# Mutating a minibinder against the sulfurtransferase SufU

The target is SufU, a zinc-dependent sulfurtransferase from Bacillus subtilis: MSFNANLDTLYRQVIMDHYKNPRNKGVLNDSIVVDMNNPTCGDRIRLTMKLDGDIVEDAKFEGEGCSISMASASMMTQAIKGKDIETALSMSKIFSDMMQGKEYDDSIDLGDIEALQGVSKFPARIKCATLSWKALEKGVAKEEGGN

The starting design is a minibinder of 94 residues: MTELEKKIIEEAKFSVKLEIEFGKVEFDKNGVIKNPDYVKRQVENVIRTHYEKEGKELPSNEEVKKMAERVIKFFKREIKRAVRKKLKEIKAAQ

In silico complex, binder last:
């Protein structure tokens, strides 16, 4: 049996902070624009990103959704700013593994995103937590595929 | 009660209580919920997710809405308690 869950199901204080005080809320002009929605629950996000070469120079989000989806978008944009695209996509892969309850690579510092680990126990909230990351992946794919 | 129904009720209860705690469920000074359609949508999402996870054919939208109403009735008293608790916390912080 694993003892490592010194953790609550959700790190509510960190999640609440990102929900009430979202980082990077807004829309960037002249940027990569991705609109994503989850038709099952009605969550919506618009992610706007600027790249400088392979670096995520800036990222902002707007949207409506459950507390988890909005907090996740705040955490994601905070984590990826200033990172190269390869690292940002690696974070997305790690988060996906975390949401599936799999072992994940902990060599990359996820910062506040680790507070969402307990979401894996609530299948309906996994889609909420992943929406912003899917927006990131789609935005990167648009740029790499030449639109 | 089936195992699927137990899982739906438990996560629906958690989901609604979470949104009350985070303030997404709106209510007046008397604890009457102002956005009941939002509450229903949280429960509908739980239902659809668990049917998909179990590999079962998804019921029609109308059936899911009826199921959500029945599920909400199952823990209506707990919803009222969670709202009252939140109201006390808001008042104590003023």
């Amino acid at each position: 049996m694993s003892f490592n869950a010194n953790l609550d199901t959700l790190y509510r204080q960190v999640i609440m902070d990102h929900y009430k005080n979202p980082r990077n809320k807004g829309v960037l002009n002249d940027s990569i624009v991705v609109d994503m929605n989850n038709p099952t629950c009605g969550d919506r996000i618009r992610l706007t990103m600027k790249l400088d070469g392979d670096i995520v120079e800036d990222a902002k989000f707007e949207g409506e959704g459950c507390s988890i989806s909005m907090a996740s978008a705040s955490m994601m944009t905070q984590a990826i700013k200033g990172k190269d695209i390869e690292t940002a996509l690696s974070m997305s892969k790690i988060f996906s593994d975390m949401m599936q309850g799999k072992e994940y690579d902990d060599s990359i510092d996820l910062g506040d995103i680790e507070a969402l680990q307990g979401v894996s126990k609530f299948p309906a909230r996994i889609k909420c937590a992943t929406l912003s990351w899917k927006a990131l992946e789609k935005g990167v794919a648009k740029e790499e595929g030449g639109n | 009660m089936t195992e699927l129904e137990k899982k739906i009720i438990e996560e629906a209860k958690f989901s609604v209580k979470l949104e009350i705690e985070f303030g997404k469920v709106e209510f007046d000074k008397n604890g009457v919920i102002k956005n009941p359609d939002y509450v229903k949508r949280q429960v509908e999402n739980v239902i659809r997710t668990h049917y998909e996870k179990e590999g079962k054919e998804l019921p029609s939208n109308e059936e899911v809405k009826k199921m959500a109403e029945r599920v909400i009735k199952f823990f209506k008293r707990e919803i009222k308690r969670a709202v009252r608790k939140k109201l006390k916390e808001i008042k104590a912080a003023q």

All structures and outcomes below come from a structural model and, though plausible, have not been verified by experiment.

The site on SufU combines a helical surface (Arg12, Ile15, Met16, Tyr19, Ser67 and Ile68), a loop bearing Thr40 and Cys41, and the stretch from Phe122 to Lys127, where nonpolar side chains adjoin the positively charged Arg125 and Lys127. The binder's helix 1 runs from that stretch to the helical surface, while helix 2 lies against the stretch and the loop. Each mutant is made from, and compared with, the best design so far, called the parent sequence.

## Mutant 1: E11D/N45D

E11D/N45D leaves computed binding about the same. On helix 2, Asp45 gives up asparagine's hydrogen bond to the backbone of target Ala124, but gains one to Thr40 and forms salt bridges with Arg125 and Lys127. On helix 1, the shorter Asp11 stops packing against target Ala124, and Ser15 loses its hydrogen bonds to target Arg125. Gains and losses may cancel, and the parent sequence stays.

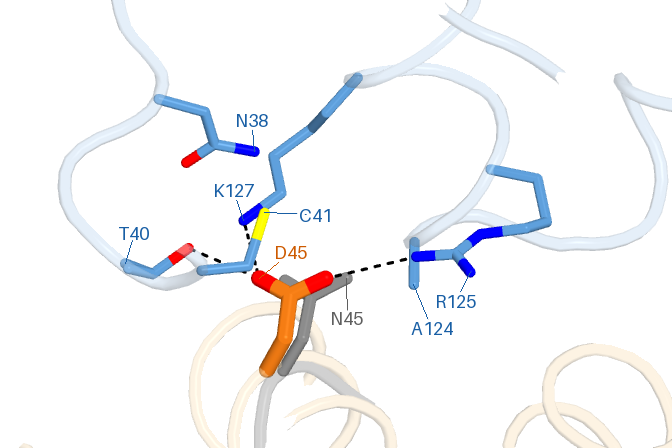
N45D is shown with the old side chain in gray, the new one in orange, and target residues including Thr40, Arg125 and Lys127 in blue. In every panel, a dashed line is a polar contact in that particular model; only those that persist from model to model count as bonds in the text.

## Mutant 2: F14I/S15V

F14I/S15V is expected to be a far weaker binder. On helix 1, Ile14 still touches target Phe122, but without an aromatic ring. Val15 rests against target Arg125 where serine hydrogen-bonds to it. Losing the ring or the hydroxyl could be responsible, as could placing two β-branched residues side by side in a helix.

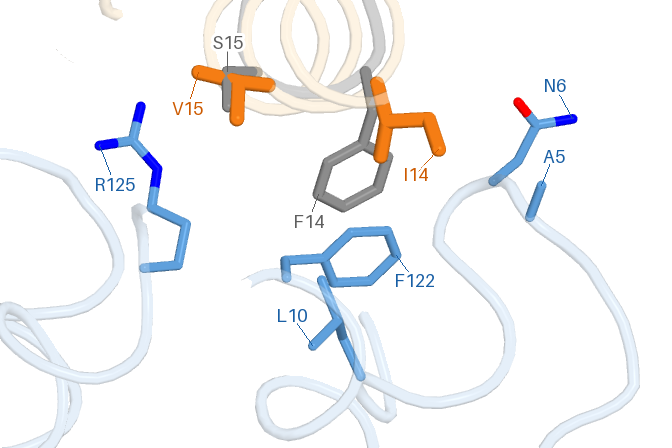
F14I and S15V appear with target residues including Ala5, Phe122 and Arg125.

## Mutant 3: F14W/Y38F

F14W/Y38F ranks level with the parent sequence and is not kept. The binder's larger Trp14 retains target Phe122 and also reaches Met1 and Arg125. On helix 2, Phe38 loses tyrosine's marginal contact with target Cys66. Position 14 seems to have room for a bigger ring, although this pair brings no net benefit.

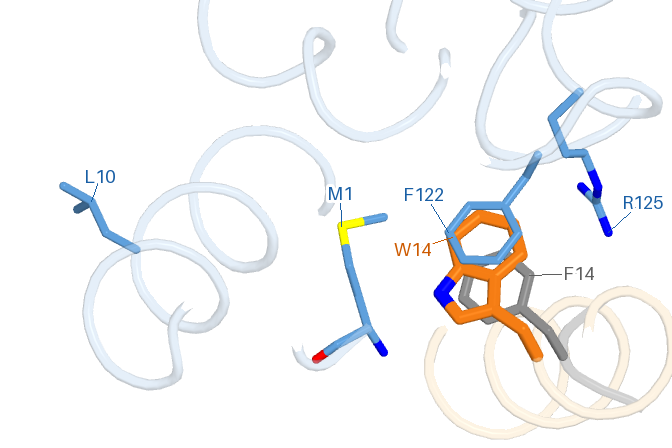
F14W is shown among target Met1, Leu10, Phe122 and Arg125.

## Mutant 4: I9V/N45D

I9V/N45D is predicted to improve binding and becomes the parent sequence. Binder position 9 makes no lasting target contact with either side chain. Asp45 again hydrogen-bonds to target Thr40 and pairs with Arg125 and Lys127, while binder Glu11 gains a salt bridge to Arg125 as binder Glu19 loses one.

A carboxylate between two basic side chains is the likeliest explanation, though N45D is never tested alone. If so, shortening Glu11 may have masked the benefit in mutant 1.

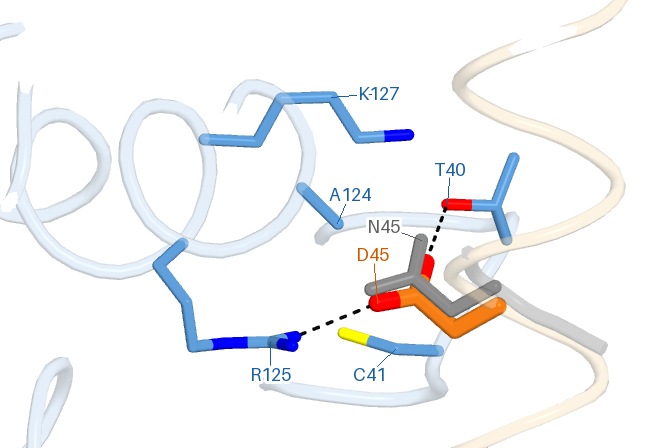
N45D is drawn with target Thr40, Cys41, Ala124, Arg125 and Lys127.

## Mutant 5: Q42M/K53V

With Q42M/K53V, computed binding goes up, and both helix 2 mutations are carried forward. Met42 loses glutamine's faint contacts with target Cys66 and Arg125, and Val53 lies against target Pro123 as lysine does. Binder Glu10 newly touches target Phe122. Removing a positive charge near a basic patch may help, but the contacts offer no clear explanation.

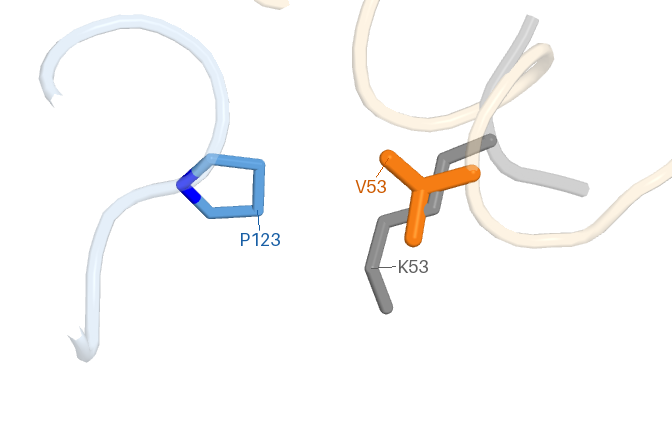
K53V is shown beside target Pro123.

## Mutant 6: E11V/V46H

E11V/V46H ranks far worse, and the model cannot place the binder reliably. In the parent sequence, Glu11 hydrogen-bonds to the backbone of target Ala124 and Arg125 and pairs with the arginine's charge. A valine side chain can do neither. On helix 2, Val46 only grazes the same residues, and a bulkier histidine might crowd them.

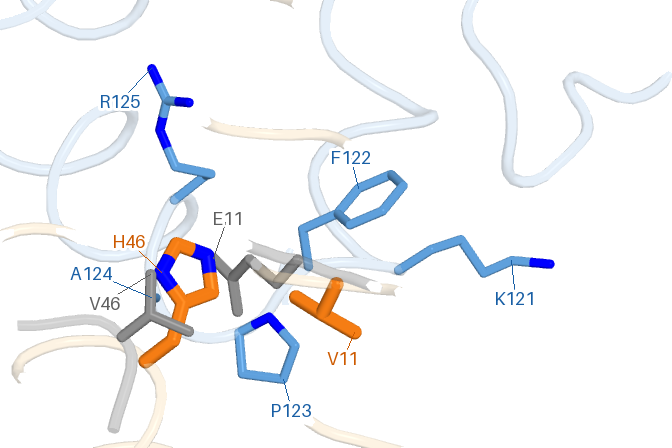
E11V and V46H appear with the target stretch from Lys121 to Arg125.

## Mutant 7: F27V/E57P/K80E

F27V/E57P/K80E scores about the same as the parent sequence, which is retained. Binder positions 27 and 57 lie in loops and position 80 in helix 3, and none holds a target contact before or after. Small shifts around target Cys66 and Ser67 have no apparent net effect.

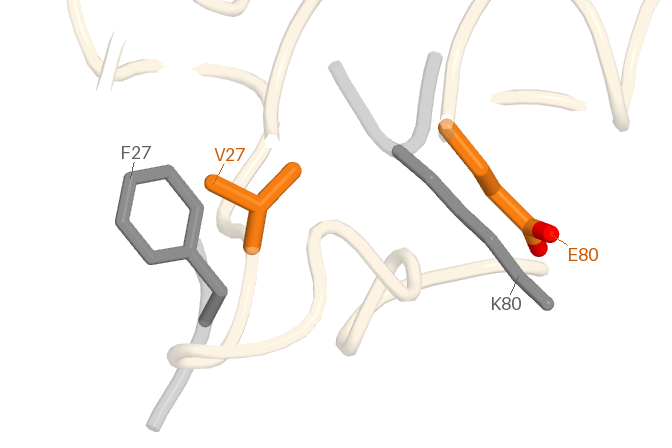
F27V and K80E are shown with no target residue near enough to draw.

## Mutant 8: T2S/K73R

T2S/K73R makes no appreciable difference to predicted binding and is set aside. Both mutations are conservative, keeping a hydroxyl near the binder's amino terminus and a positive charge on helix 3. Neither position engages SufU, and the interface is unchanged.

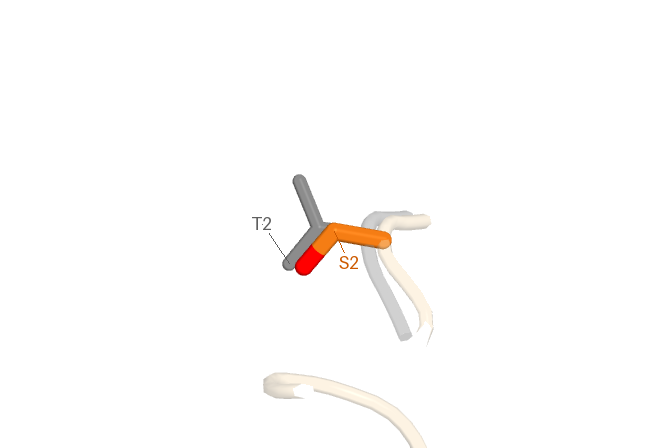
T2S is shown, too far from the target for any of its residues to appear.

## Mutant 9: T2S/E57P

Pairing the two loop mutations as T2S/E57P also leaves the ranking essentially unchanged, so neither is adopted. Neither residue settles against the target. Binder Lys24 picks up a contact with target Cys66 as binder Glu19 loses one, an exchange that seems to matter little.

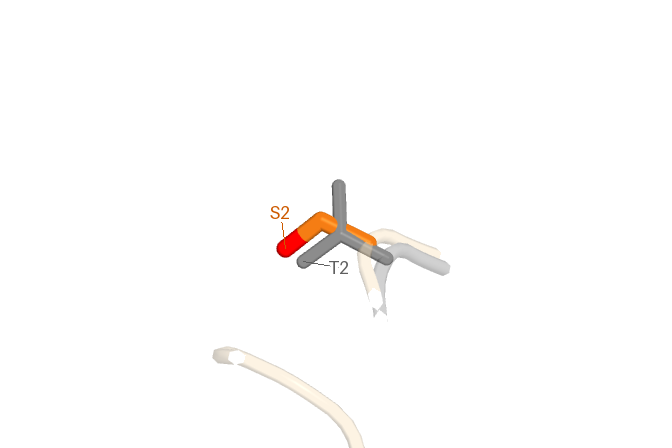
T2S appears without any target residue in range.

## Mutant 10: F14V/R41K/D45N

Computed binding goes down sharply for F14V/R41K/D45N, and no dependable pose emerges. F14V removes the ring that lies against target Phe122 and Arg125, and D45N removes the charge that pairs with target Arg125 and Lys127. R41K is a mild change at a helix 2 position without stable contacts, so the other two mutations are the likelier causes.

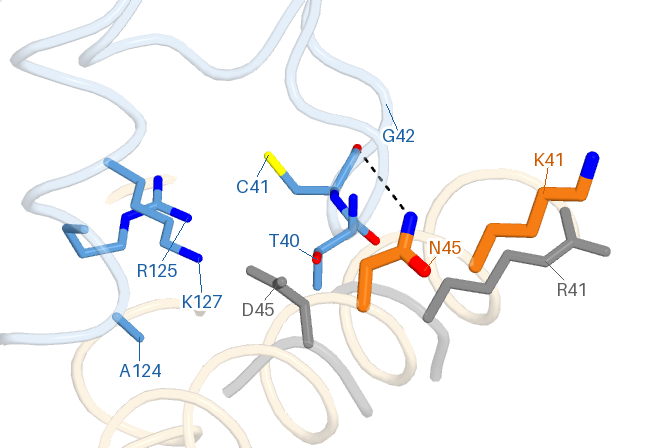
D45N and R41K are drawn with target residues including Thr40, Cys41, Arg125 and Lys127.

## Mutant 11: S15V/T49S/F74R

S15V/T49S/F74R scores below the parent sequence. As in mutant 2, Val15 touches target Arg125 without serine's hydrogen bond. On helix 2, Ser49 keeps the hydrogen bond to target Lys127 but, lacking threonine's methyl group, no longer packs against it. Arg74 puts a charge on helix 3, outside the interface, and could affect the binder's own fold. Any of the three may contribute.

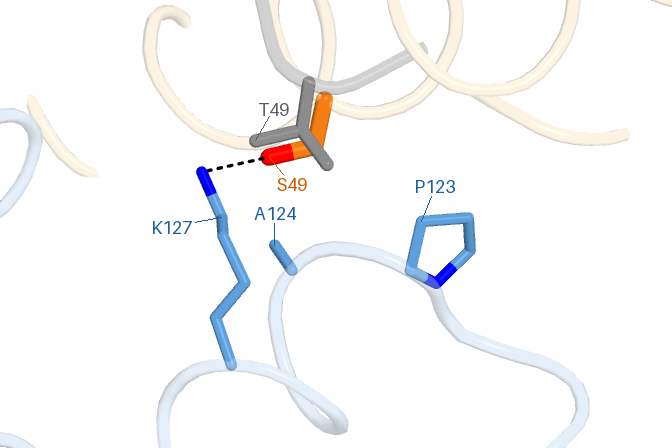
T49S is shown with target Pro123, Ala124 and Lys127.

## Mutant 12: E11L/L87I

E11L/L87I is predicted to impair binding severely, leaving the binder's placement uncertain. Leu87 on helix 3 has no regular contact with SufU, so suspicion falls on binder position 11. Leucine is close to glutamate in size but cannot replace its bonds to target Ala124 and Arg125. Together with mutant 6, this suggests that nonpolar bulk is no substitute for the carboxylate.

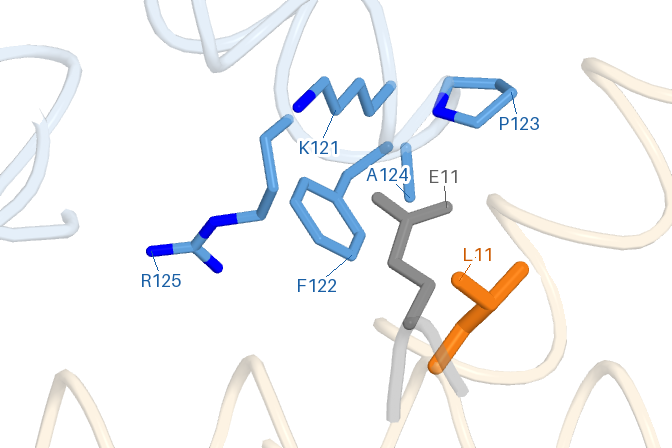
E11L appears alongside target residues Lys121 to Arg125.

## Mutant 13: L18N/F22R

L18N/F22R is expected to be a much weaker binder, and its modelled pose is too uncertain to interpret. In the parent sequence, these helix 1 residues cover a largely nonpolar surface: Leu18 meets target Ile68, and Phe22 sits among target Ile15, Met16, Tyr19 and Ser67. An amide and a charged group are probably costly to bury there.

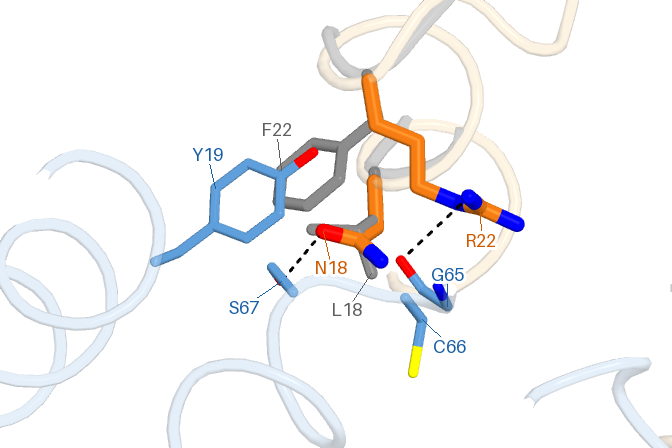
F22R and L18N are shown with target Tyr19, Gly65, Cys66 and Ser67, with the old binder laid onto the new pose.

## Mutant 14: K13R/L18E/T49D

K13R/L18E/T49D ranks far below the parent sequence. On helix 1, Arg13 only brushes target Asn4, and Glu18 trades leucine's packing on target Ile68 for a salt bridge with Arg12. Asp49 replaces threonine's hydrogen bond to target Lys127 with another salt bridge.

Meanwhile, binder Glu11, Phe14 and Ser15 each lose an interaction with target Arg125. New charge pairs apparently cannot make up for lost nonpolar packing and a looser hold on this arginine.

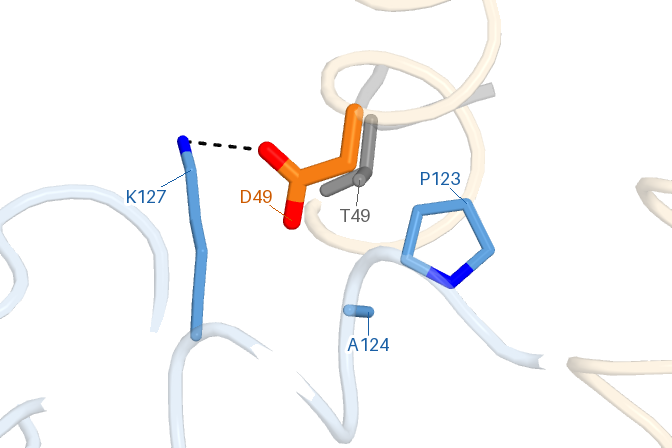
T49D is drawn with target Pro123, Ala124 and Lys127.

## Mutant 15: F22Y/T49L

F22Y/T49L causes a large fall in computed binding. Tyr22 keeps phenylalanine's packing and adds hydrogen bonds with target Arg12 and Lys20. Leu49 also packs as before but loses the hydrogen bond to target Lys127, and binder Glu11 loses its salt bridge to target Arg125. These losses, or the cost of burying tyrosine's hydroxyl, may matter, but the contacts do not fully explain so large a drop.

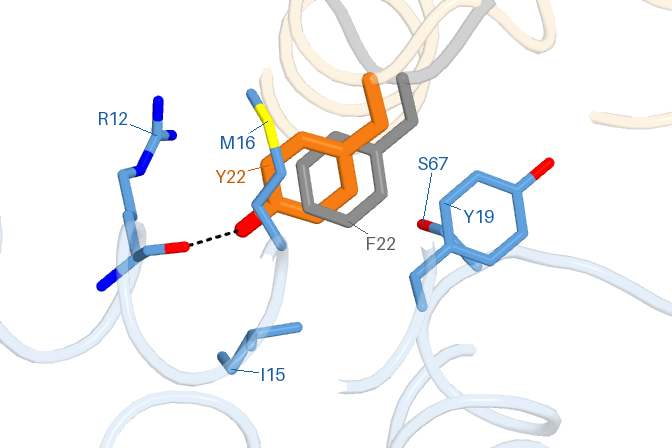
F22Y is shown among target Arg12, Ile15, Met16, Tyr19 and Ser67.

## Mutant 16: K17L/F27V/F74L

K17L/F27V/F74L scores slightly above the parent sequence and replaces it. On helix 1, Leu17 packs against target Phe3, where lysine has no persistent contact. Binder positions 27 and 74 remain outside the interface, and binder Lys24 loses its packing on target Tyr19. The new nonpolar contact could explain the small gain, though it is not tested separately.

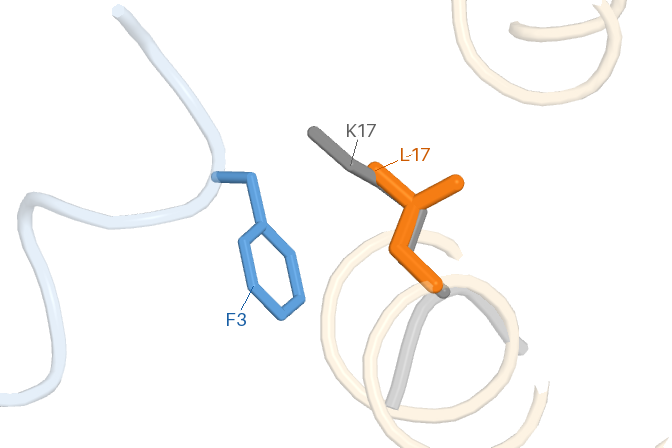
K17L appears next to target Phe3.

## Mutant 17: E11W/D45L

E11W/D45L is predicted to impair binding greatly. Trp11 still touches target Phe122, and Leu45 lies against target Thr40, Cys41 and Ala124, but the hydrogen bonds and salt bridges of both carboxylates are gone. Binder Glu19 pairs with target Arg125 instead, which seems too little compensation.

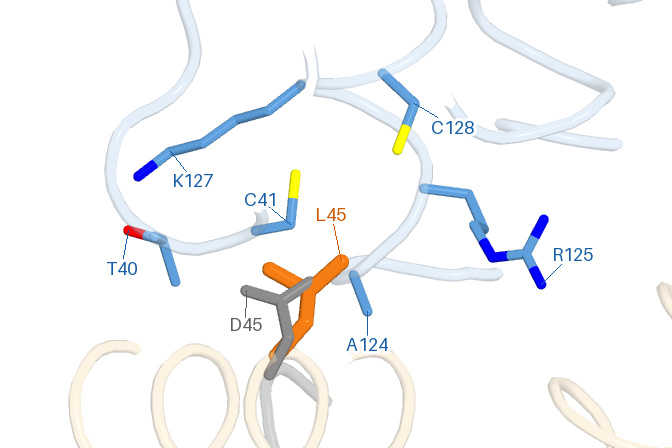
D45L is shown with target residues including Thr40, Cys41, Arg125 and Lys127.

## The final design: I9V/K17L/F27V/Q42M/N45D/K53V/F74L

The best design is mutant 16, which also carries the mutations of mutants 4 and 5: MTELEKKIVEEAKFSVLLEIEFGKVEVDKNGVIKNPDYVKRMVEDVIRTHYEVEGKELPSNEEVKKMAERVIKLFKREIKRAVRKKLKEIKAAQ

It ranks far better than the starting design, and its interface is predicted with confidence.

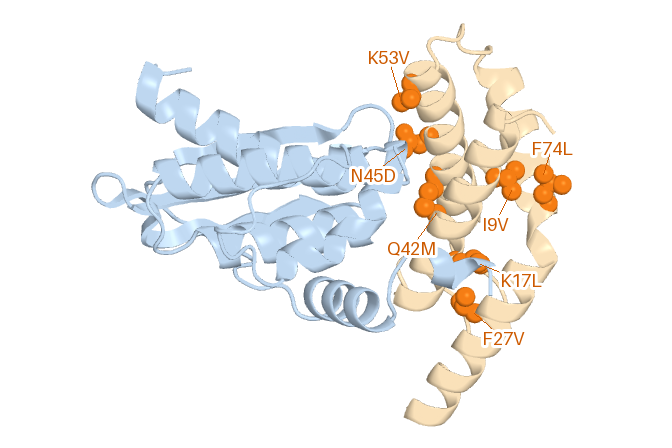
The final complex is shown with the target in pale blue, the binder in pale orange, and side chains that differ from the start as orange spheres.

The predictions favor a binder that meets target Arg125 and Lys127 with well-placed polar groups: carboxylates at binder positions 11 and 45, supported by the small hydroxyl-bearing Ser15 and Thr49. Every mutant that puts a nonpolar residue at one of these positions ranks worse, although each carries other mutations too. Placement seems to matter as much as charge, since the mutant with extra acids at positions 18 and 49 also ranks far worse.

Along helix 1, the predictions favor an aromatic ring at position 14 against target Phe122, leucine at 18 against target Ile68, and phenylalanine at 22 against target Ile15, Met16 and Tyr19. Leucine at 17 may add a little by reaching target Phe3, while mutants altered only outside the interface change little. The changes to avoid are trading the ring at 14 for a small branched side chain, making 18 and 22 more polar, and removing the acids at 11 and 45.